The target was archease, a protein from the Methanomada group: MKKFEFFDVTADIGFYAYGNNLNEAFENAGLALFNIISKTDNINPITSKSFEITSEDKVSLLYDFLEELLFLHEIEFMLFSEFKVMIDKIDDGYHLNATIEGEDINWDKHYRGDEVKAITFHKMNIVEGNAVKLSAIVDL

The starting binder was a 116-residue nanobody: QLQLVESGGGLVQAGGSMRLSCAASGTVIIKGAGWHRQAPGKQRELVAKIYRDKPDYDDSVKGRFTISRDNTKNTVYLQMNSLKVEDTAVYYCAALIYSGTTEVYWGQGTQVTVSS

Modelled complex:
């Protein structure tokens, strides 16, 4: 099963991400994001970061997850290439625990892709069946 | 255009305290923020961040520095206590700001000098 794929949007970039479950689909959404910013094959997973998110629904959780990844990229000066996600249902929504791995940006080594300005809610969606498919559009 | 402006830097003796402020213009929501510093000849390093009211600190400043935000004033603060000479640097703020879309903005920096 493919992990993600891109689709055409006028001035922006959209992607689908896939998984056998919600955790894997979120992991592959992180992978898609960093394949817009760079190429994850060239990012060594040598430094680990962890974070937690609580959101009222799954789409808000996806938005918050991608937003935190973008925030960490901007503020830590890092690129990420490995994503581990654990999502649990809680009384008032969902809780996500993430461990992500990558390294400090070195534009002499790393591929310089697009600068992502923002995560959007535009057409953000999650479809769950035997497998999980999610979609997102990011502003460039 | 939205701007982040740092203030509060200057000269202070070791053991002293100082509070840095980082103010955003306009009608905005600060969703997260961080403070970086860059000493002469060193790489810029993150010393404190706050996201969704959860602060996190570099070990070198833990227990001495406190990051906070006040969205009624569109301002992020860094309270620095028990200052050391090695804290001397230019301090930069960054903030994740919602003003119709959510983007990261950087300030221009403020000098902090800690004398022995």
């Amino acid at each position: 099963m493919k992990k993600f794929e891109f689709f055409d949007v006028t001035a922006d970039i959209g992607f689908y991400a896939y998984g056998n479950n919600l955790n894997e689909a979120f992991e592959n959404a992180g992978l898609a994001l960093f394949n817009i910013i760079s190429k994850t094959d060239n990012i060594n997973p040598i430094t680990s970061k962890s974070f937690e998110i609580t959101s009222e629904d799954k789409v808000s959780l996806l938005y918050d997850f991608l937003e935190e990844l973008l925030f960490l990229h901007e503020i830590e000066f890092m690129l990420f290439s490995e994503f581990k996600v654990m999502i649990d249902k809680i009384d008032d929504g969902y809780h996500l625990n993430a461990t992500i791995e990558g390294e400090d940006i070195n534009w002499d080594k790393h591929y310089r892709g697009d600068e992502v300005k923002a995560i959007t809610f535009h057409k953000m969606n999650i479809v769950e069946g035997n497998a999980v498919k999610l979609s997102a559009i990011v502003d460039l | 255009q939205l701007q982040l402006v740092e203030s509060g830097g200057g000269l202070v003796q070791a053991g002293g305290s100082m509070r840095l402020s980082c103010a955003a213009s306009g009608t905005v929501i600060i969703k997260g923020a961080g403070w970086h510093r860059q000493a002469p000849g060193k790489q810029r390093e993150l010393v404190a961040k706050i996201y969704r009211d959860k602060p996190d600190y570099d070990d070198s400043v833990k227990g001495r520095f406190t990051i906070s935000r006040d969205n009624t004033k569109n301002t992020v603060y860094l309270q620095m206590n028990s200052l050391k000479v090695e804290d001397t640097a230019v301090y930069y703020c960054a903030a994740l700001i919602y003003s119709g879309t959510t983007e990261v903005y950087w300030g221009q920096g403020t000098q902090v000098t800690v004398s022995s």

The site centred on a helical surface where acidic target residues D64, E67, E68, E74 and E76 lay among hydrophobic Y63, F71, I75 and F77. All three binder CDR loops touched it, while framework residues H36, R44, L46 and W106 gathered around target I75 and F77.

All structures and outcomes described here were computed, not measured. Numbering is sequential along each chain rather than by an antibody scheme, and all substitutions were in the binder.

## Step 1: G34Y

Grafting G34Y onto the starting design greatly loosened its predicted grip. G34, in CDR1, had only grazed target I75, and the variant could not be placed reliably. There was probably no room for a ring where glycine had sat.

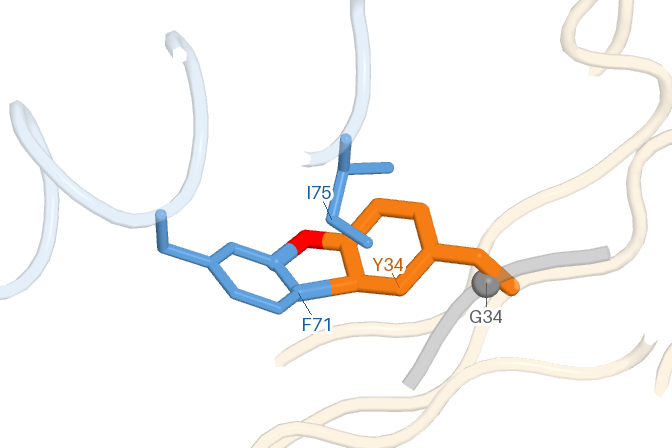
G34Y beside target F71 and I75, with the old residue in gray, the new in orange and the target's in blue. Throughout, dashed lines are the polar contacts of just the one model drawn; the discussion ignores those that don't recur across predictions.

## Step 2: A33Y and R52G

With A33Y and R52G together, predicted binding worsened sharply. A33 in CDR1 had brushed target F71 and I75, while R52 in CDR2 had formed salt bridges with target D64 and E67. No dependable complex emerged, so crowding and lost charge pairing could not be told apart.

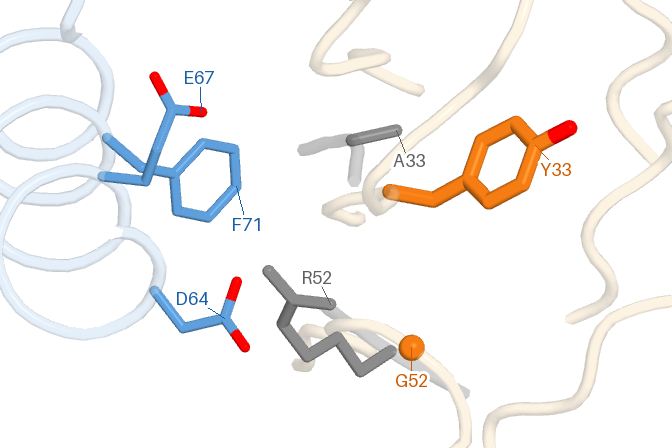
A33Y and R52G with target D64, E67 and F71.

## Step 3: G34E and Y51R

The binder with G34E and Y51R was a far weaker predicted hit than the start. Y51, in CDR2, had hydrogen-bonded to target E67 and rested against E68 and F71. The variant's placement was uncertain; losing that ring or putting a charge near hydrophobic target I75 could each have hurt.

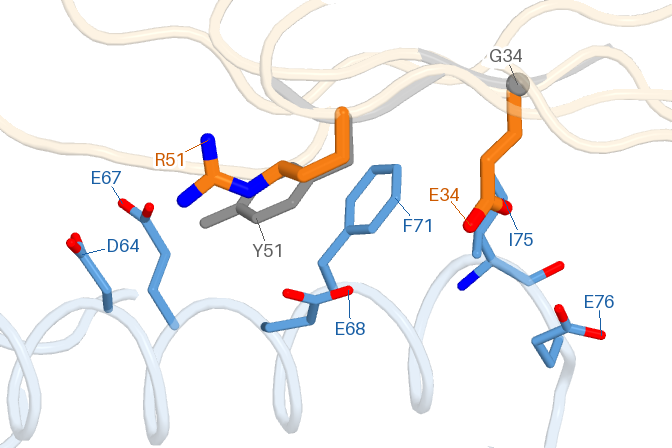
G34E and Y51R laid onto the earlier pose, with target E67, E68, F71 and I75.

## Step 4: G32Y

Introducing G32Y loosened the modelled grip severely. This CDR1 glycine had lain just within reach of target F71. Tyrosine might in principle stack on phenylalanine, but no convincing arrangement appeared, suggesting too tight a space.

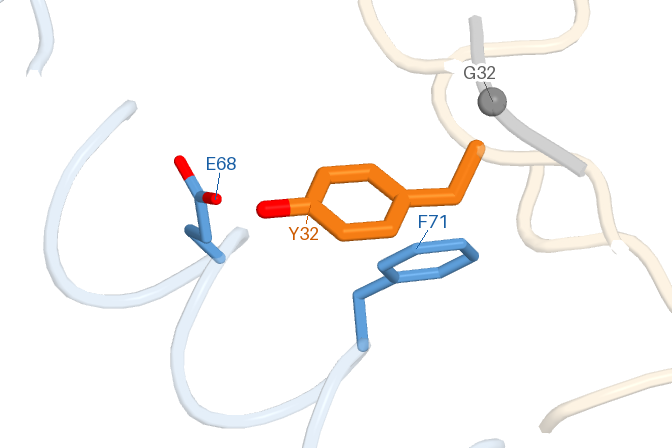
G32Y laid onto the earlier pose, with target E68 and F71.

## Step 5: T102R

The consequence of T102R was worse predicted binding. T102, in CDR3, had hydrogen-bonded to target Y63, and the arginine variant found no reliable fit. Despite the acidic surroundings, its length may have outweighed any attraction. The starting sequence remained the working design.

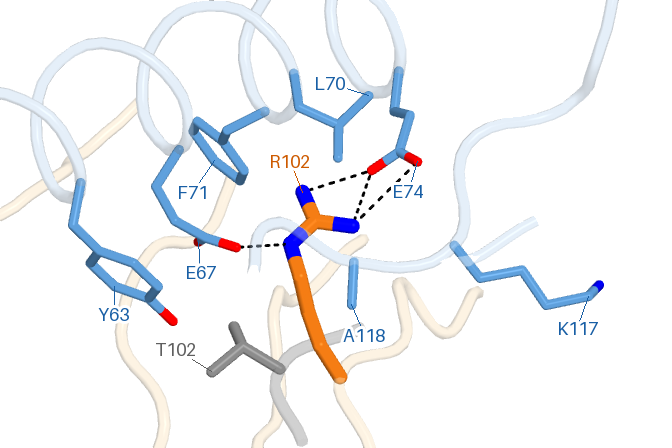
T102R with target Y63, E67, F71, E74 and K117.

## Step 6: R52T and T102S

The binder with R52T and T102S was a stronger predicted hit, and both substitutions were kept. Binder position 52 gave up its salt bridges to target D64 and E67 and made no lasting contact. S102 hydrogen-bonded to target E67 instead of Y63, and binder K49 gained contact with target I75. The salt bridges thus seemed dispensable, though this step alone could not apportion credit.

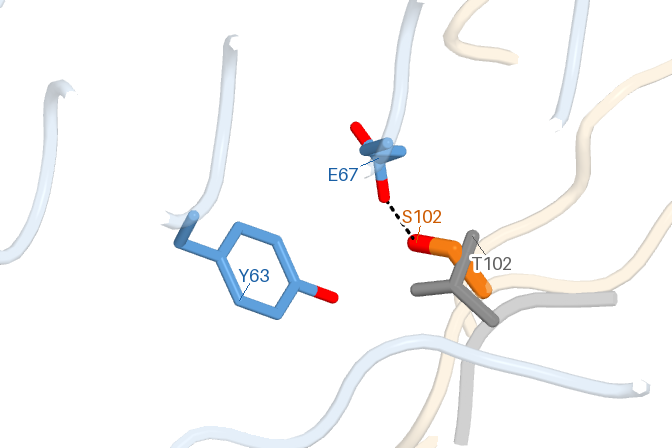
T102S with target Y63 and E67.

## Step 7: S102I

Grafting S102I onto the working design greatly weakened its predicted hold, leaving no trustworthy pose. Isoleucine has no hydroxyl to bond with target E67, and it probably pushed a branched hydrocarbon against that charged group.

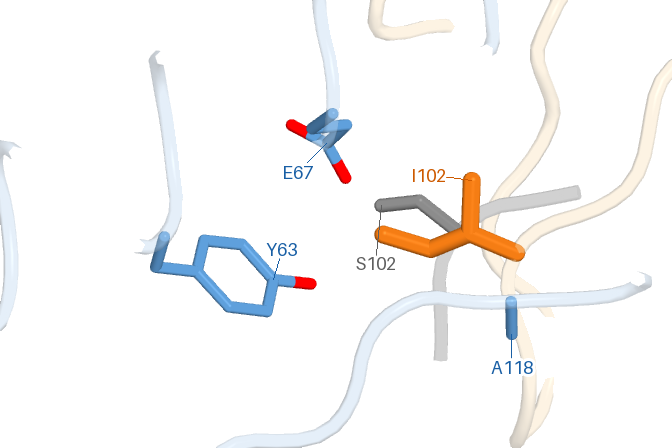
S102I with target Y63, E67 and A118.

## Step 8: Y51S

With Y51S, predicted binding improved, and the substitution was carried forward. Tyrosine had hydrogen-bonded to target E67 and leaned on E68 and F71. Serine bonded to target E68 instead and still touched F71. The shorter side chain may have let CDR2 settle closer while still supplying a hydroxyl.

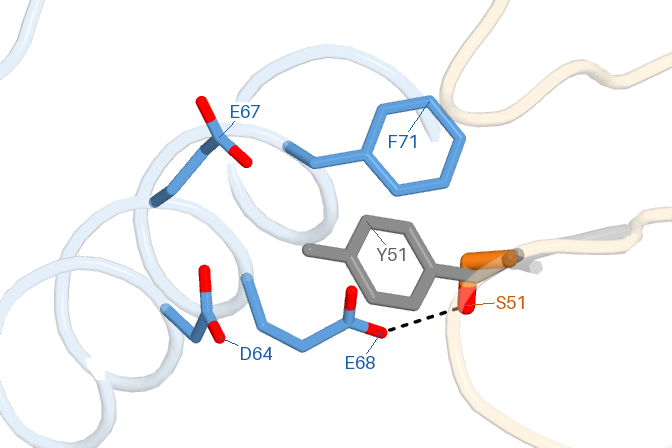
Y51S with target D64, E67, E68 and F71.

## Step 9: S102F

The S102F binder was a much weaker predicted hit than the working design. The ring lay against target Y63 and E67, but the hydrogen bond to E67 disappeared. Binder T101 gained contact with target A118, while binder S51 lost target F71. Added packing apparently could not repay the lost bond and shifted fit.

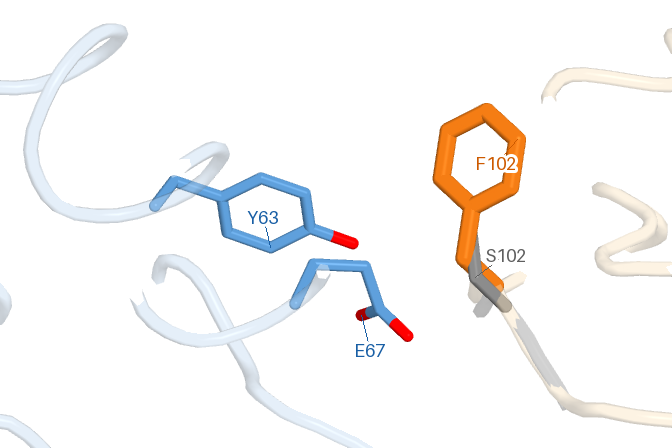
S102F with target Y63 and E67.

## Step 10: T101R

Adding T101R left the predicted grip about the same, and it was not kept. T101, in CDR3, had skimmed target A118 and D139, whereas arginine formed a salt bridge with D139. Such pairs often gain little, because both charges must shed water to meet.

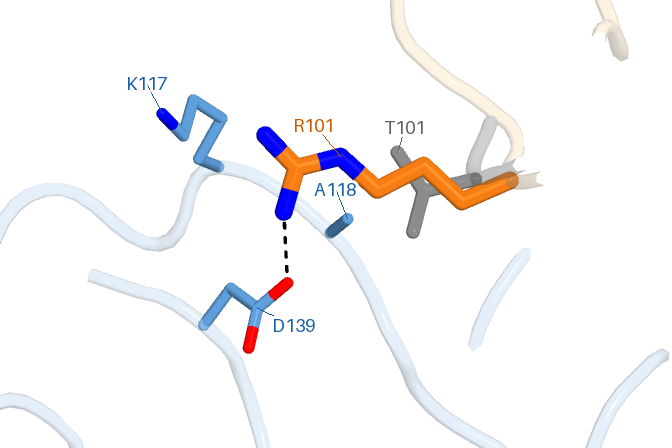
T101R with target K117, A118 and D139.

## Step 11: K49V and S102I

Under K49V and S102I, computed binding deteriorated badly, with no credible pose. K49, in CDR2, had lain along target L72, I75 and E76, and S102 had bonded to target E67. Since S102I had already been damaging alone, this revealed little about valine.

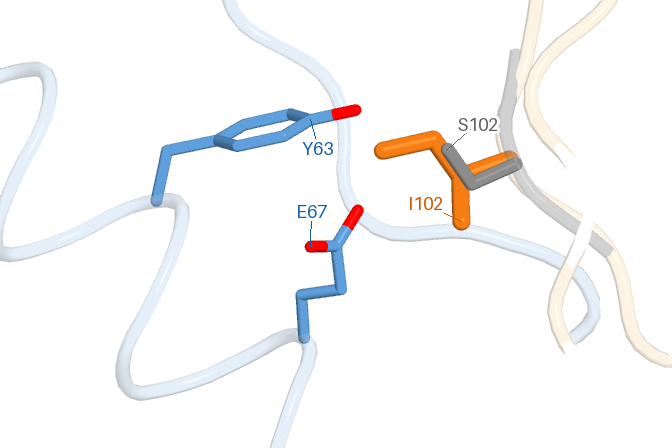
S102I with target Y63 and E67.

## Step 12: S102T

The binder with S102T, which restored the original residue, was a weaker predicted hit. Threonine kept the bond and packing with target E67 and added a hydrogen bond to Y63, so the contacts did not explain the loss. The comparison did isolate a preference for serine, which differs only in lacking a methyl group.

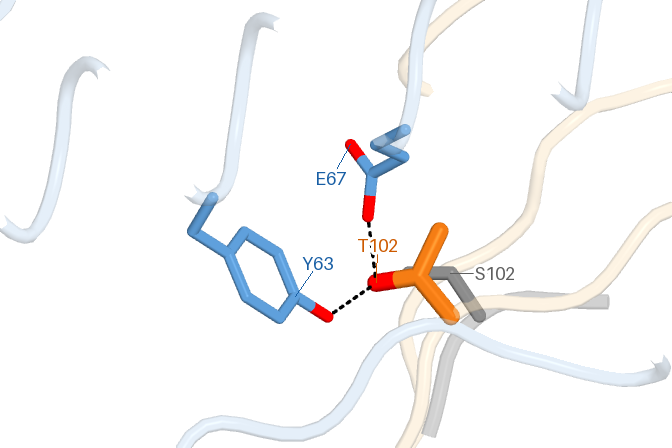
S102T with target Y63 and E67.

## Step 13: S102I

Grafting S102I onto the working design, now carrying S51, again loosened its predicted grip drastically. The hydroxyl that bonded to target E67 was gone, and no settled pose emerged. Changing CDR2 had not made isoleucine acceptable.

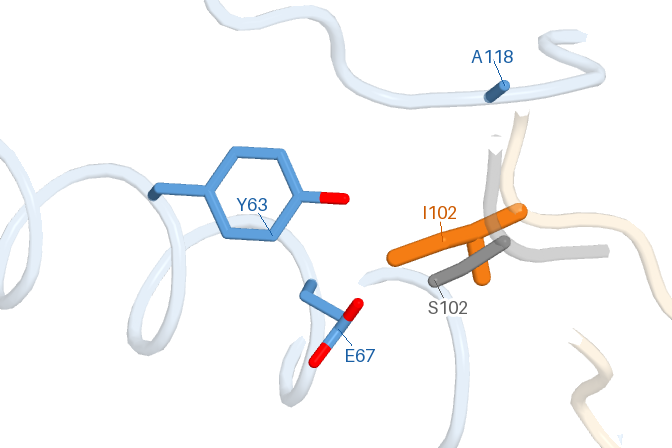
S102I with target Y63, E67 and A118.

## Step 14: G32L

The consequence of G32L was far worse predicted binding. Leucine reached target E68 and F71, but binder S51 lost its contacts with both, and binder K31 no longer nestled against target E67. Although binder W106 gained target I75, leucine seemed to displace more useful interactions than it created.

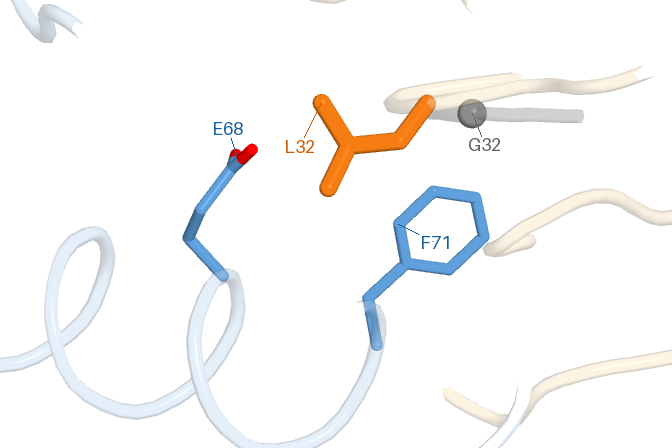
G32L with target E68 and F71.

## Step 15: E103S

The binder with E103S was a far stronger predicted hit and became the working design. In CDR3, E103 had hardly met target K117, whereas serine hydrogen-bonded to its backbone. Binder Y98 and T101 gained contact with target Y63 and T120 respectively, and the S102 backbone bonded to target Y63. Removing a long, negative side chain near an acidic site plausibly let the whole loop seat better.

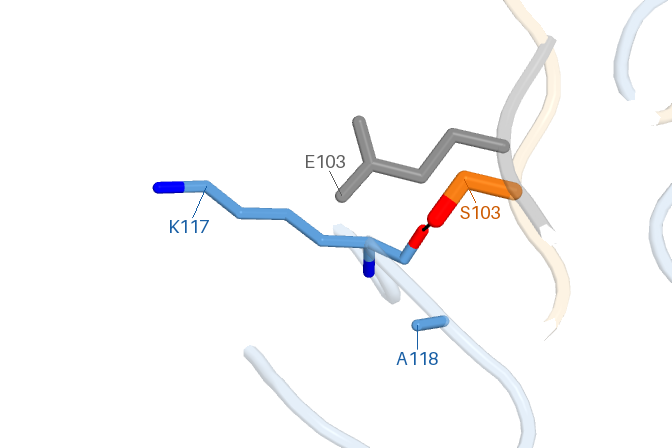
E103S with target K117 and A118.

## Step 16: S51W and D53F

Introducing S51W and D53F loosened the predicted grip. Tryptophan touched target E67, E68 and F71 and kept a hydrogen bond to E68. In the working design, binder T52 and D53 both bonded to the backbone of target E52, and touched target I53 and F51 respectively. These strand contacts vanished, as did contact between binder K49 and target L72. Losing the strand may explain the decline, but neither substitution was tested alone.

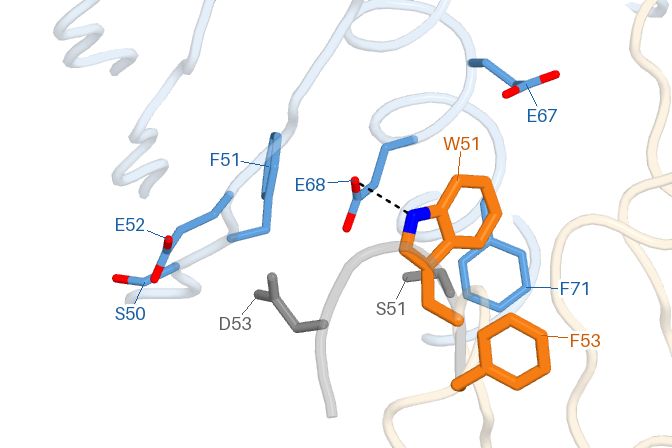
S51W and D53F with target F51, E52, E67, E68 and F71.

## Step 17: S103A and V104A

With S103A and V104A, predicted binding fell steeply and the pose became uncertain. The pair removed the hydroxyl suited to the backbone of target K117 and trimmed a CDR3 valine that had rested on target F71 and E74. Either loss could have mattered.

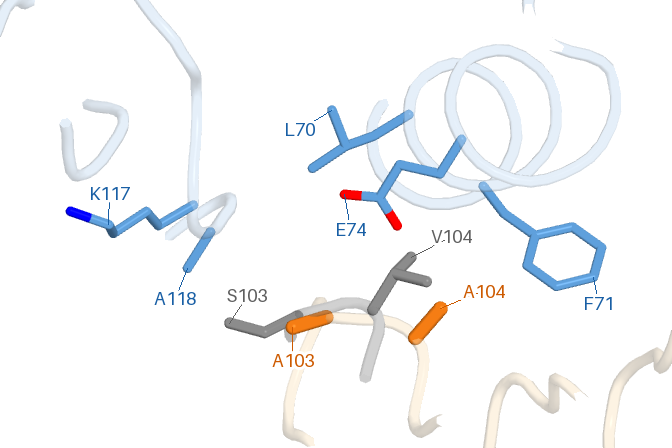
S103A and V104A with target L70, F71, E74 and K117.

## The resulting design

The best design overall carried Y51S, R52T, T102S and E103S: QLQLVESGGGLVQAGGSMRLSCAASGTVIIKGAGWHRQAPGKQRELVAKISTDKPDYDDSVKGRFTISRDNTKNTVYLQMNSLKVEDTAVYYCAALIYSGTSSVYWGQGTQVTVSS

It was predicted to bind far better than the start, with a confidently modelled interface.

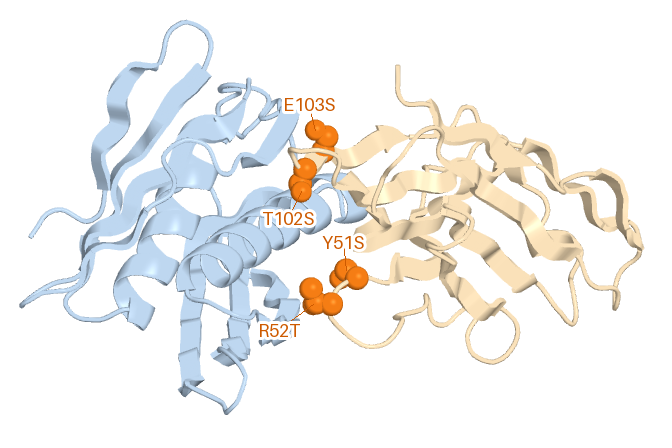
The final complex, with the target in pale blue, the binder in pale orange and the substituted side chains as orange spheres.

The predictions favored a binder that covered the target's hydrophobic patch and surrounded it with short polar side chains. Binder L96 and V104 covered target F71, while H36, R44, L46 and W106 enclosed target I75 and F77. Binder K31 paired with target D64 and E67, and K49 with target E76. None of these was changed alone, so their importance was inferred from contacts.

The clearest preferences were for serine at three binder positions: 51, facing target E68; 102, facing target Y63 and E67; and 103, facing the backbone of target K117. Binder T52 and D53 added polar links to the backbone of target E52, and the S102 backbone paired with that of target I119.

The predictions disfavored bulk in place of binder G32 or G34, and every larger residue tried in place of S102. An extra salt bridge or hydrophobic contact was not enough by itself; the favored designs used small hydrogen-bonding residues that appeared to let neighbouring residues reach the target too.